How does a small helical protein grip a surface where greasy side chains lie among charged ones? It has to cover the nonpolar parts without stranding a charge away from water. The target here is a signal transduction protein from Chloroflexota, and the binder is a 65-residue minibinder.

Target sequence: MQVREIMTSDVISVPENNTIEDAARVLARHRISGLPVVNEAGALVGLVTEYDFISKQGATVADIMSRGVISVTEDTDVEEVAHLLANRRIRRVPVLRGDRLIGIVSRSDLIKQIAMRWVCPVCGEVVRGPEAPEQCPRCHAPKSVFTHETMHPGM

Starting binder: GLEEEIIELFKKVEESDDYDEKEEYFVRLIRALSKFRQQNKKKWKKFAKKFKKLWDKYYPDYMNF

Predicted structure:
């Protein structure tokens, strides 16, 4: 499974010349904790958080943003992203195509994928959906036998 | 002063039932905390912890895009 299959592709971002107050309003309005910063070409140039707003001084987002943002590509394997989030102790990571920001993947996105996977204990068939199927498509085992696929520790 | 303003803004964020009002109080709180850091870093650290907890309480969801 690759990142492009689970990522949030409607990414909320701000330009680097945005004022700190305007960027803070974007964070609060969209109920998010981190905000990718892009240039005019849509390339990721930084990341700003609500903590940056209160702990750093400047006129624009560029003045206070973190540079060298940890990112992944849309072709990155989901398990690799899970390890990255855990090992770097970060809550989300930008997804790039070349330099261009195209998405974000969070721990919640990974957890949703586990909650949407159902494993038939009879035949090992994996079925996706918000609920277990009425019966296994392979062996016809009833809905009651299905369990969620277990994520690895550290998620 | 600025310390009193910060304390009042924390109360207003917690008491507000209107999301647009809560957003405005958070923006004002950010402005005040940024200035206050230069006046008293020790008290600012206490306010910053409270700010972080309050922010995470009202804006925890990374899934509403």
């Amino acid at each position: 499974m690759q990142v492009r299959e689970i990522m949030t592709s409607d990414v909320i971002s701000v330009p680097e010349n945005n004022t700190i107050e305007d960027a803070a309003r974007v964070l609060a309005r969209h109920r998010i904790s981190g905000l990718p910063v892009v240039n005019e070409a849509g390339a990721l140039v930084g990341l700003v958080t609500e903590y940056d707003f209160i702990s750093k001084q400047g006129a624009t987002v560029a003045d206070i943003m973190s540079r060298g943002v940890i990112s992944v590509t849309e072709d990155t394997d989901v398990e690799e992203v899970a390890h990255l989030l855990a090992n770097r102790r970060i809550r989300r990571v930008p997804v790039l195509r070349g330099d261009r920001l195209i998405g974000i993947v969070s721990r919640s996105d990974l957890i949703k994928q586990i909650a949407m996977r159902w494993v038939c204990p009879v035949c090992g068939e994996v079925v996706r959906g918000p609920e277990a199927p009425e019966q296994c498509p392979r062996c016809h085992a009833p809905k009651s036998v299905f369990t969620h696929e277990t994520m690895h520790p550290g998620m | 002063g600025l310390e009193e303003e910060i304390i009042e803004l924390f109360k207003k964020v917690e008491e507000s039932d209107d999301y647009d009002e809560k957003e405005e109080y958070f923006v004002r709180l950010i402005r005040a905390l940024s200035k206050f850091r230069q006046q008293n870093k020790k008290k600012w650290k206490k306010f910053a912890k409270k700010f972080k907890k309050l922010w995470d309480k009202y804006y925890p969801d990374y899934m509403n895009f």

The structures and binding outcomes that follow all come from computation, not measurement. Each step makes several substitutions in the running best, which is replaced only when a variant improves on it. Residues belong to the binder unless marked as the target's.

We begin with Y19H/E23R/I30V/F65Y. On helix 2, Y19 rests against target R31, E23 forms a salt bridge with target R29, and I30 lies on target F53 and I54, while the terminal F65 grazes the surface. Is the variant predicted to be a better binder, a worse one, or equivalent? Far worse, with no reliable placement on the target. A positive charge facing target R29 is a plausible cause, though the substitutions cannot be separated.

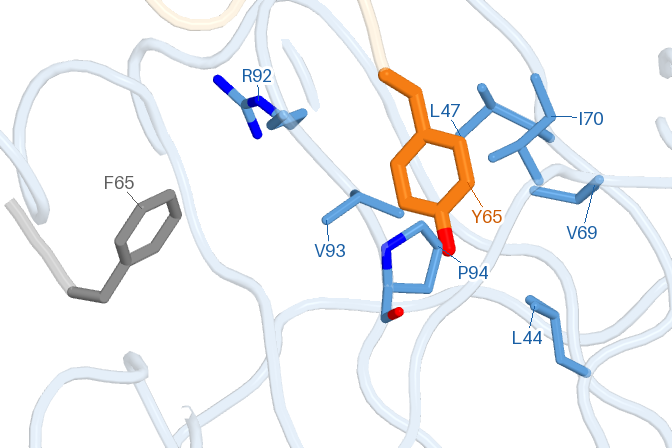
F65Y overlaid on the earlier pose near target L47, I70 and R92, with the old side chain gray, the new one orange and target residues blue. In every panel, a dashed line is a polar contact in that particular model; a bond that most other predictions lack is treated as absent in the text.

In E23F/E24R/L33F/Y62W, E23 and E24 pair with target R29 and R25, L33 touches target I54, and Y62 meets target S33 and R92. Does the modelled variant hold on as well as before? No, far less well, and its position is uncertain. Removing both acids probably leaves those arginines without partners.

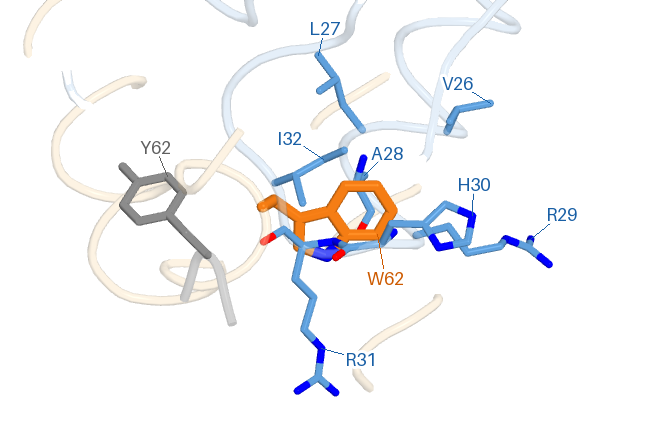
Y62W overlaid on the earlier pose near target A28, R29 and R31.

Now take F51W/F65Q. F51, on helix 3, lies against target E50 and I54, and F65 only brushes target I12, I32 and R92. How does this look for predicted binding? Promising: it improves, and this becomes the running best. W51 keeps the packing and hydrogen-bonds to the backbone of target E50. Q65 settles against target L47, I70 and I90, bonding to that I70's backbone. Both new side chains can donate hydrogen bonds, as phenylalanine cannot, and either may explain the gain.

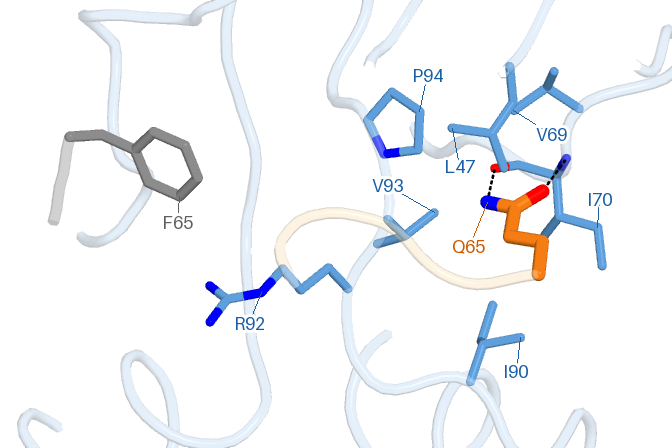
F65Q near target L47, I70 and I90, with the old binder overlaid on the new pose.

E23L/V27I/I30V/Q38R runs along helix 2, where E23 pairs with target R29, V27 covers target E21 and R25, I30 meets target F53, and Q38 touches target Q57. Does it help or harm predicted binding? It harms it greatly. I27 adds contact with target A24 and R38 bonds to target Q57, but L23 has no salt bridge and V30 hardly reaches the surface. Those losses seem to outweigh the additions.

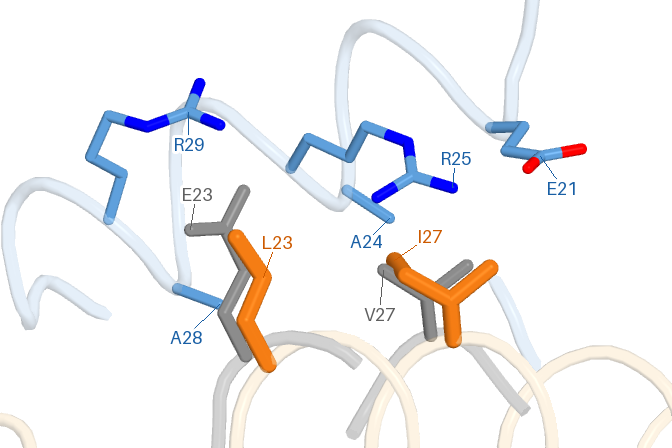
E23L and V27I beside target E21, A24, R25, A28 and R29.

Consider W44Y/W51F/Y62K/Q65F. W44 covers target Y51, I54 and S55, W51 bonds to target E50's backbone, Y62 lies on target I12, I32 and I104, and Q65 bonds to target I70's backbone. Is the variant expected to keep, gain or lose binding? To lose much of it. Y44 retains a bond to target I54's backbone but sheds the packing, F51 loses its hydrogen bond, and K62 is nearly detached. New nonpolar contacts between F65 and target P36 and P94 apparently cannot compensate.

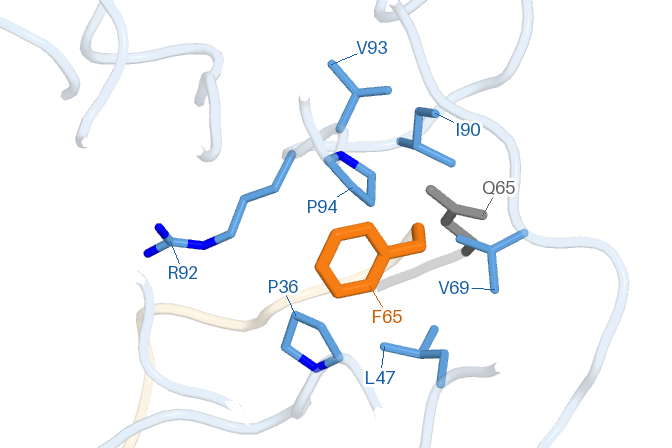
Q65F among target P36, L47, R92 and P94.

Imagine a binder differing from the running best by E23Y/I30V/L33E/Y58Q, which replaces side chains touching target R29, F53, I54 and, faintly, R31, respectively. How would its predicted affinity compare? It is much lower, and no convincing complex emerges. Besides removing the acid at 23, this step puts a charge where leucine met target I54, which is probably costly.

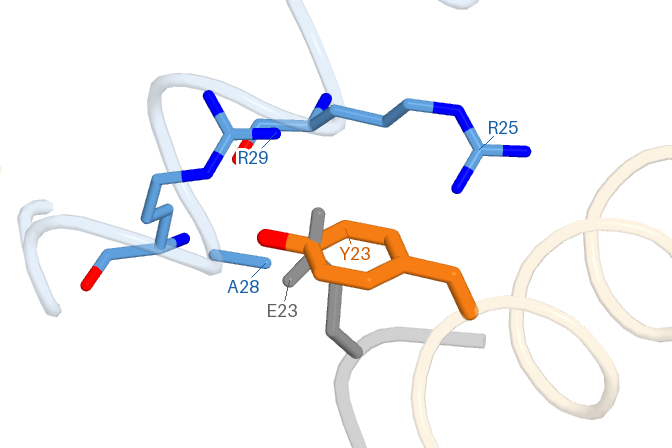
E23Y overlaid on the earlier pose near target R25, A28 and R29.

Next is E24R/L33R/N64T/Q65F. E24 pairs with target R25, L33 touches target I54, N64 skims target I90, and Q65 bonds to target I70's backbone. Better, worse or equivalent in the prediction? Far worse, without a dependable pose. R24 would face another arginine, and R33 would bring charge to a greasy contact.

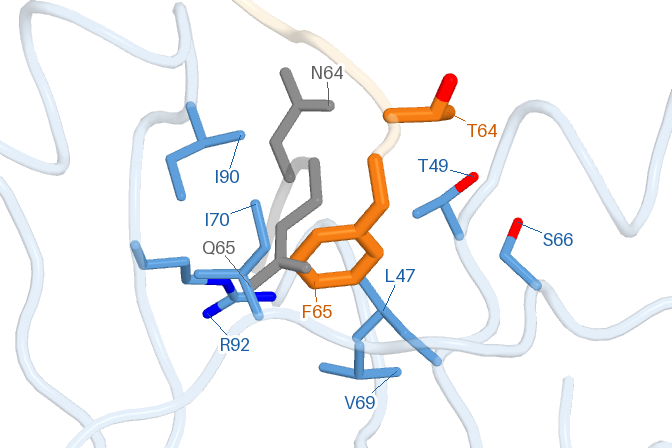
Q65F and N64T near target L47, T49, I70 and I90.

Y19I/E23K/R31A/S34K changes polar contacts: Y19 bonds to target R31, E23 pairs with target R29, binder R31 pairs with target E21, and S34 bonds to target Q57. Is the predicted hold as good as before? No, it is far weaker, and the binder has no clear placement. Giving up so many polar partnerships together is the likely problem.

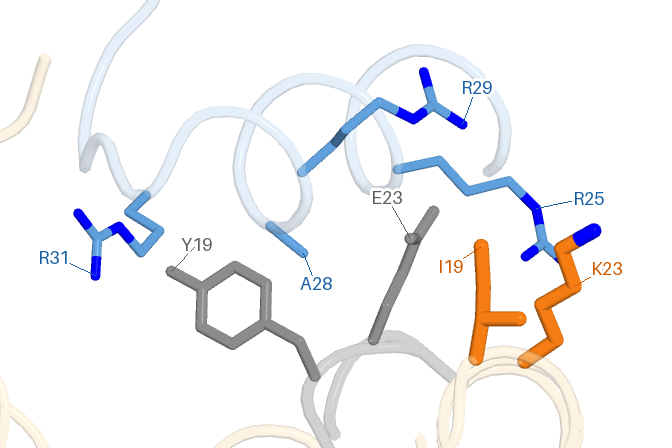
E23K and Y19I overlaid on the earlier pose near target R25, R29 and R31.

With R31K/R37E/Q38M/M63Y, the outgoing R31 pairs with target E21, R37 and Q38 rest on target S55 and Q57, and M63 nestles among target L47, P94 and I104. What is the computed outlook? Poor; binding deteriorates. K31 preserves the salt bridge and M38 the packing, but E37 scarcely touches and Y63 finds no lasting partner. D61 also loses a salt bridge to target R91, so the cost may be spread out.

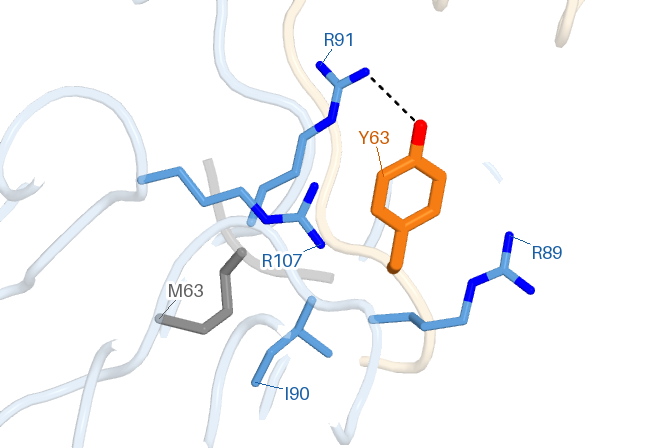
M63Y near target R89, I90 and R91, with the old binder overlaid on the new pose.

In I30M/W55R/Y59W/N64H, I30 touches target F53, W55 lies on target L27, S33 and E50, Y59 meets target R31, and N64 skims target I90. Help or harm? The prediction says help, and this is the new running best. M30 reaches target A24 and E50 as well as F53. R55 forms a salt bridge with target E50, to which H64 also hydrogen-bonds. W59 spreads over target A28, R31 and I32. Longer reach and partners for the target's acid both make sense, though no single substitution can claim the gain.

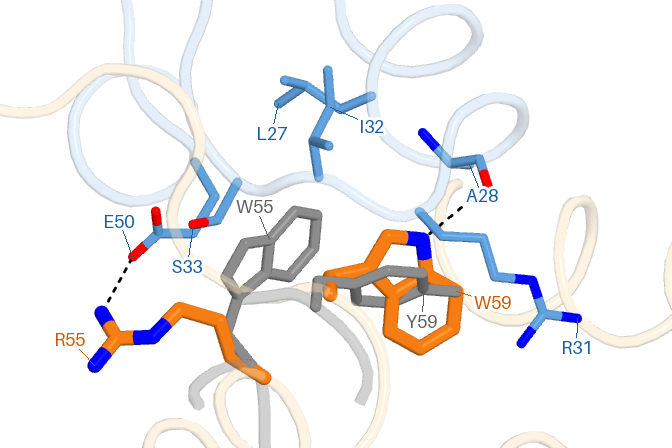
Y59W and W55R beside target A28, R31, S33 and E50.

Turn to R37A/Q38F/R55K/Q65E. R37 lies on target I54 and S55 and bonds to the latter's backbone, Q38 bonds to target Q57, R55 pairs with target E50, and Q65 bonds to target I70's backbone. Should we expect binding to be kept, gained or lost? Lost, by a wide margin. K55 keeps its salt bridge and E65 pairs with target R89 and R107, but A37 and F38 give up their hydrogen bonds, and D61 comes close to the like charge of target E50. New salt bridges evidently do not guarantee a gain.

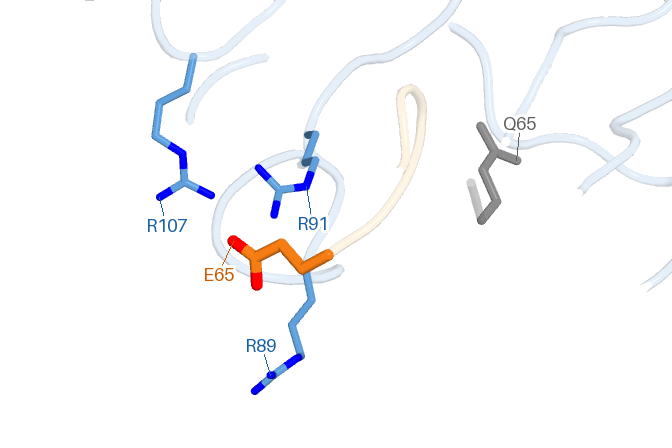
Q65E near target R89, R91 and R107, with the old binder overlaid on the new pose.

Picture E23D/F26W/R55N/Q65E, where E23 lies on target A28 and R29, F26 on target A28, R55 pairs with target E50, and Q65 sits by target I70. Where does predicted affinity land? Far below the running best, with no trustworthy pose. Aspartate keeps the charge at 23 but shortens its reach, and asparagine cannot form a salt bridge with target E50; either could matter.

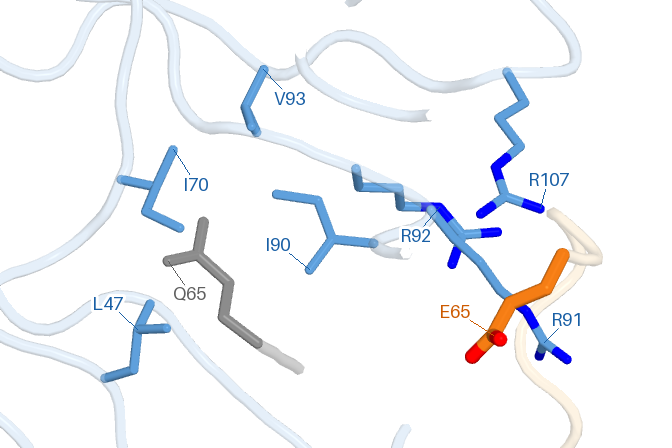
Q65E overlaid on the earlier pose near target L47, I70 and R92.

Evaluate S34A/W51F/K52Y/M63Y. S34 bonds to target F53's backbone and touches target I54, W51 lies on target E50 and I54, K52 has no steady partner, and M63 sits among target L35, P36 and L47. Better, worse or equivalent? Predicted better, so it becomes the running best. The binder shifts, and A34, F51, Y52 and M30 all pack around target I54, with A34 also making a backbone-to-backbone hydrogen bond to it. Y63 loses its contacts, and binder R31 leaves target E21. Enclosing the isoleucine may outweigh those losses. W51F and M63Y also appeared in weaker variants, so neither can be judged alone.

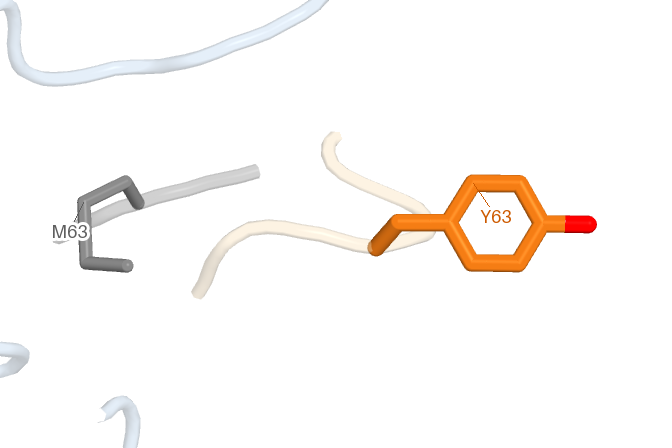
M63Y, with the old binder overlaid on the new pose and no target residue near enough to draw.

In S16T/A34S/Y52L/Y62D, S16 has no steady partner, A34 and Y52 press on target I54, and Y62 grazes target R31. Does the variant hold on as well in the model? No, less well. D62 gains a salt bridge to target R92, and S34 bonds to target K56 and Q57, but the backbone bond to target I54 goes and L52 no longer reaches that residue. Thinner cover there is a likely reason.

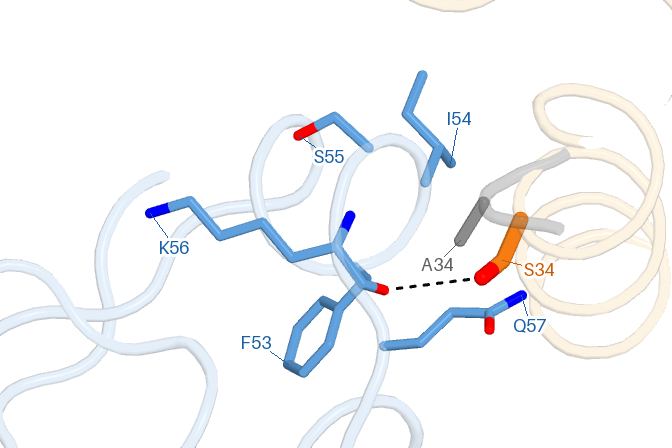
A34S beside target F53, I54, K56 and Q57.

Then comes A34R/K35N/Q38R/W44F. A34 sits against target I54 and S55, K35 and Q38 contact target Q57, and W44 spans target Y51, I54 and S55. How does predicted binding look? Very poor. The pose moves, perhaps to accommodate R34, which bonds to the backbone of target F53 and K56. N35 and R38 largely let go of target Q57, and F44 retains only target I54, without tryptophan's hydrogen bond.

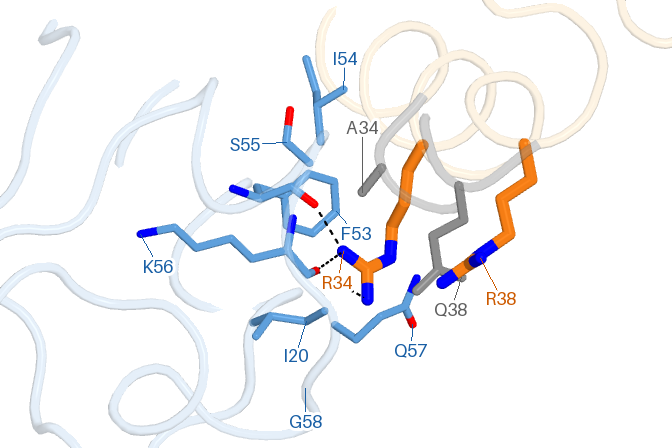
A34R and Q38R near target F53, I54, K56 and Q57.

Y19E/K22R replaces two residues that now lack steady target contacts. Does it help or harm? Neither, really, by prediction, and the running best stays. E19 forms a salt bridge with target R31 and R22 remains free, while E23 and Q38 lose hydrogen bonds. An exposed salt bridge may be worth little, or the changes may cancel.

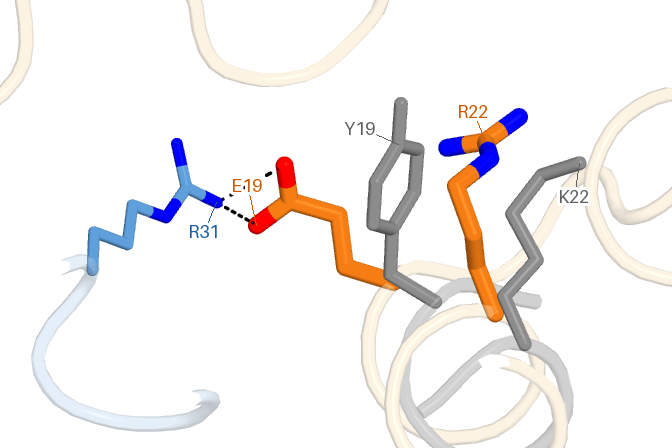
Y19E and K22R with target R31.

In M30I/R37Y/Y52K/R55V, M30 covers target A24, F53 and I54, R37 touches target S55, Y52 lies on target I54, and R55 pairs with target E50. Is binding expected to be kept, gained or lost? Lost heavily, with no credible pose. I30 and K52 were tolerated in earlier designs, so the trouble may lie with Y37, the uncharged V55, or the combination.

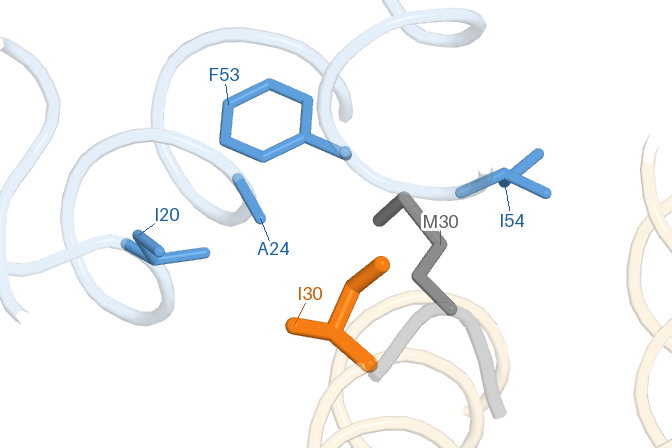
M30I near target I20, A24, F53 and I54.

The best design overall comes from F51W/F65Q, then I30M/W55R/Y59W/N64H, then S34A/W51F/K52Y/M63Y, which returns position 51 to phenylalanine. It is predicted to bind far better than the start, with a confidently modelled interface.

Final binder: GLEEEIIELFKKVEESDDYDEKEEYFVRLMRALAKFRQQNKKKWKKFAKKFYKLRDKYWPDYYHQ

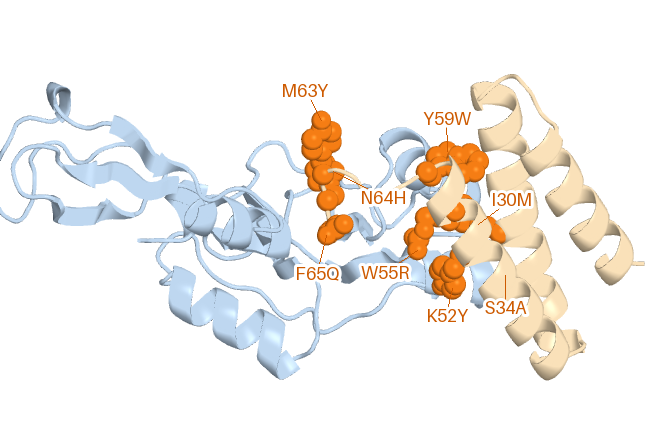
The final complex, with the target pale blue, the binder pale orange, and side chains that differ from the start as orange spheres.

What does this target want? The predictions favor a nonpolar collar around target I54: methionine at 30, which also reaches target A24 and F53, leucine at 33, a small alanine at 34, tryptophan at 44, and aromatic rings at 51 and 52. Around it they favor matched charges, with E23 and E24 facing target R29 and R25, and R55 facing target E50. Binder R31 bonds to the backbone of target F53 and K56, R37 rests on target S55, Q38 bonds to target Q57, and W59 covers target R31.

The predictions discourage replacing the glutamates at 23 and 24, putting charge at 33, using valine at 30, or shrinking W44 or R37. Extra salt bridges from positions 19, 62 and 65 come with no predicted gain. Because every step changes several residues, these preferences are inferences from combinations.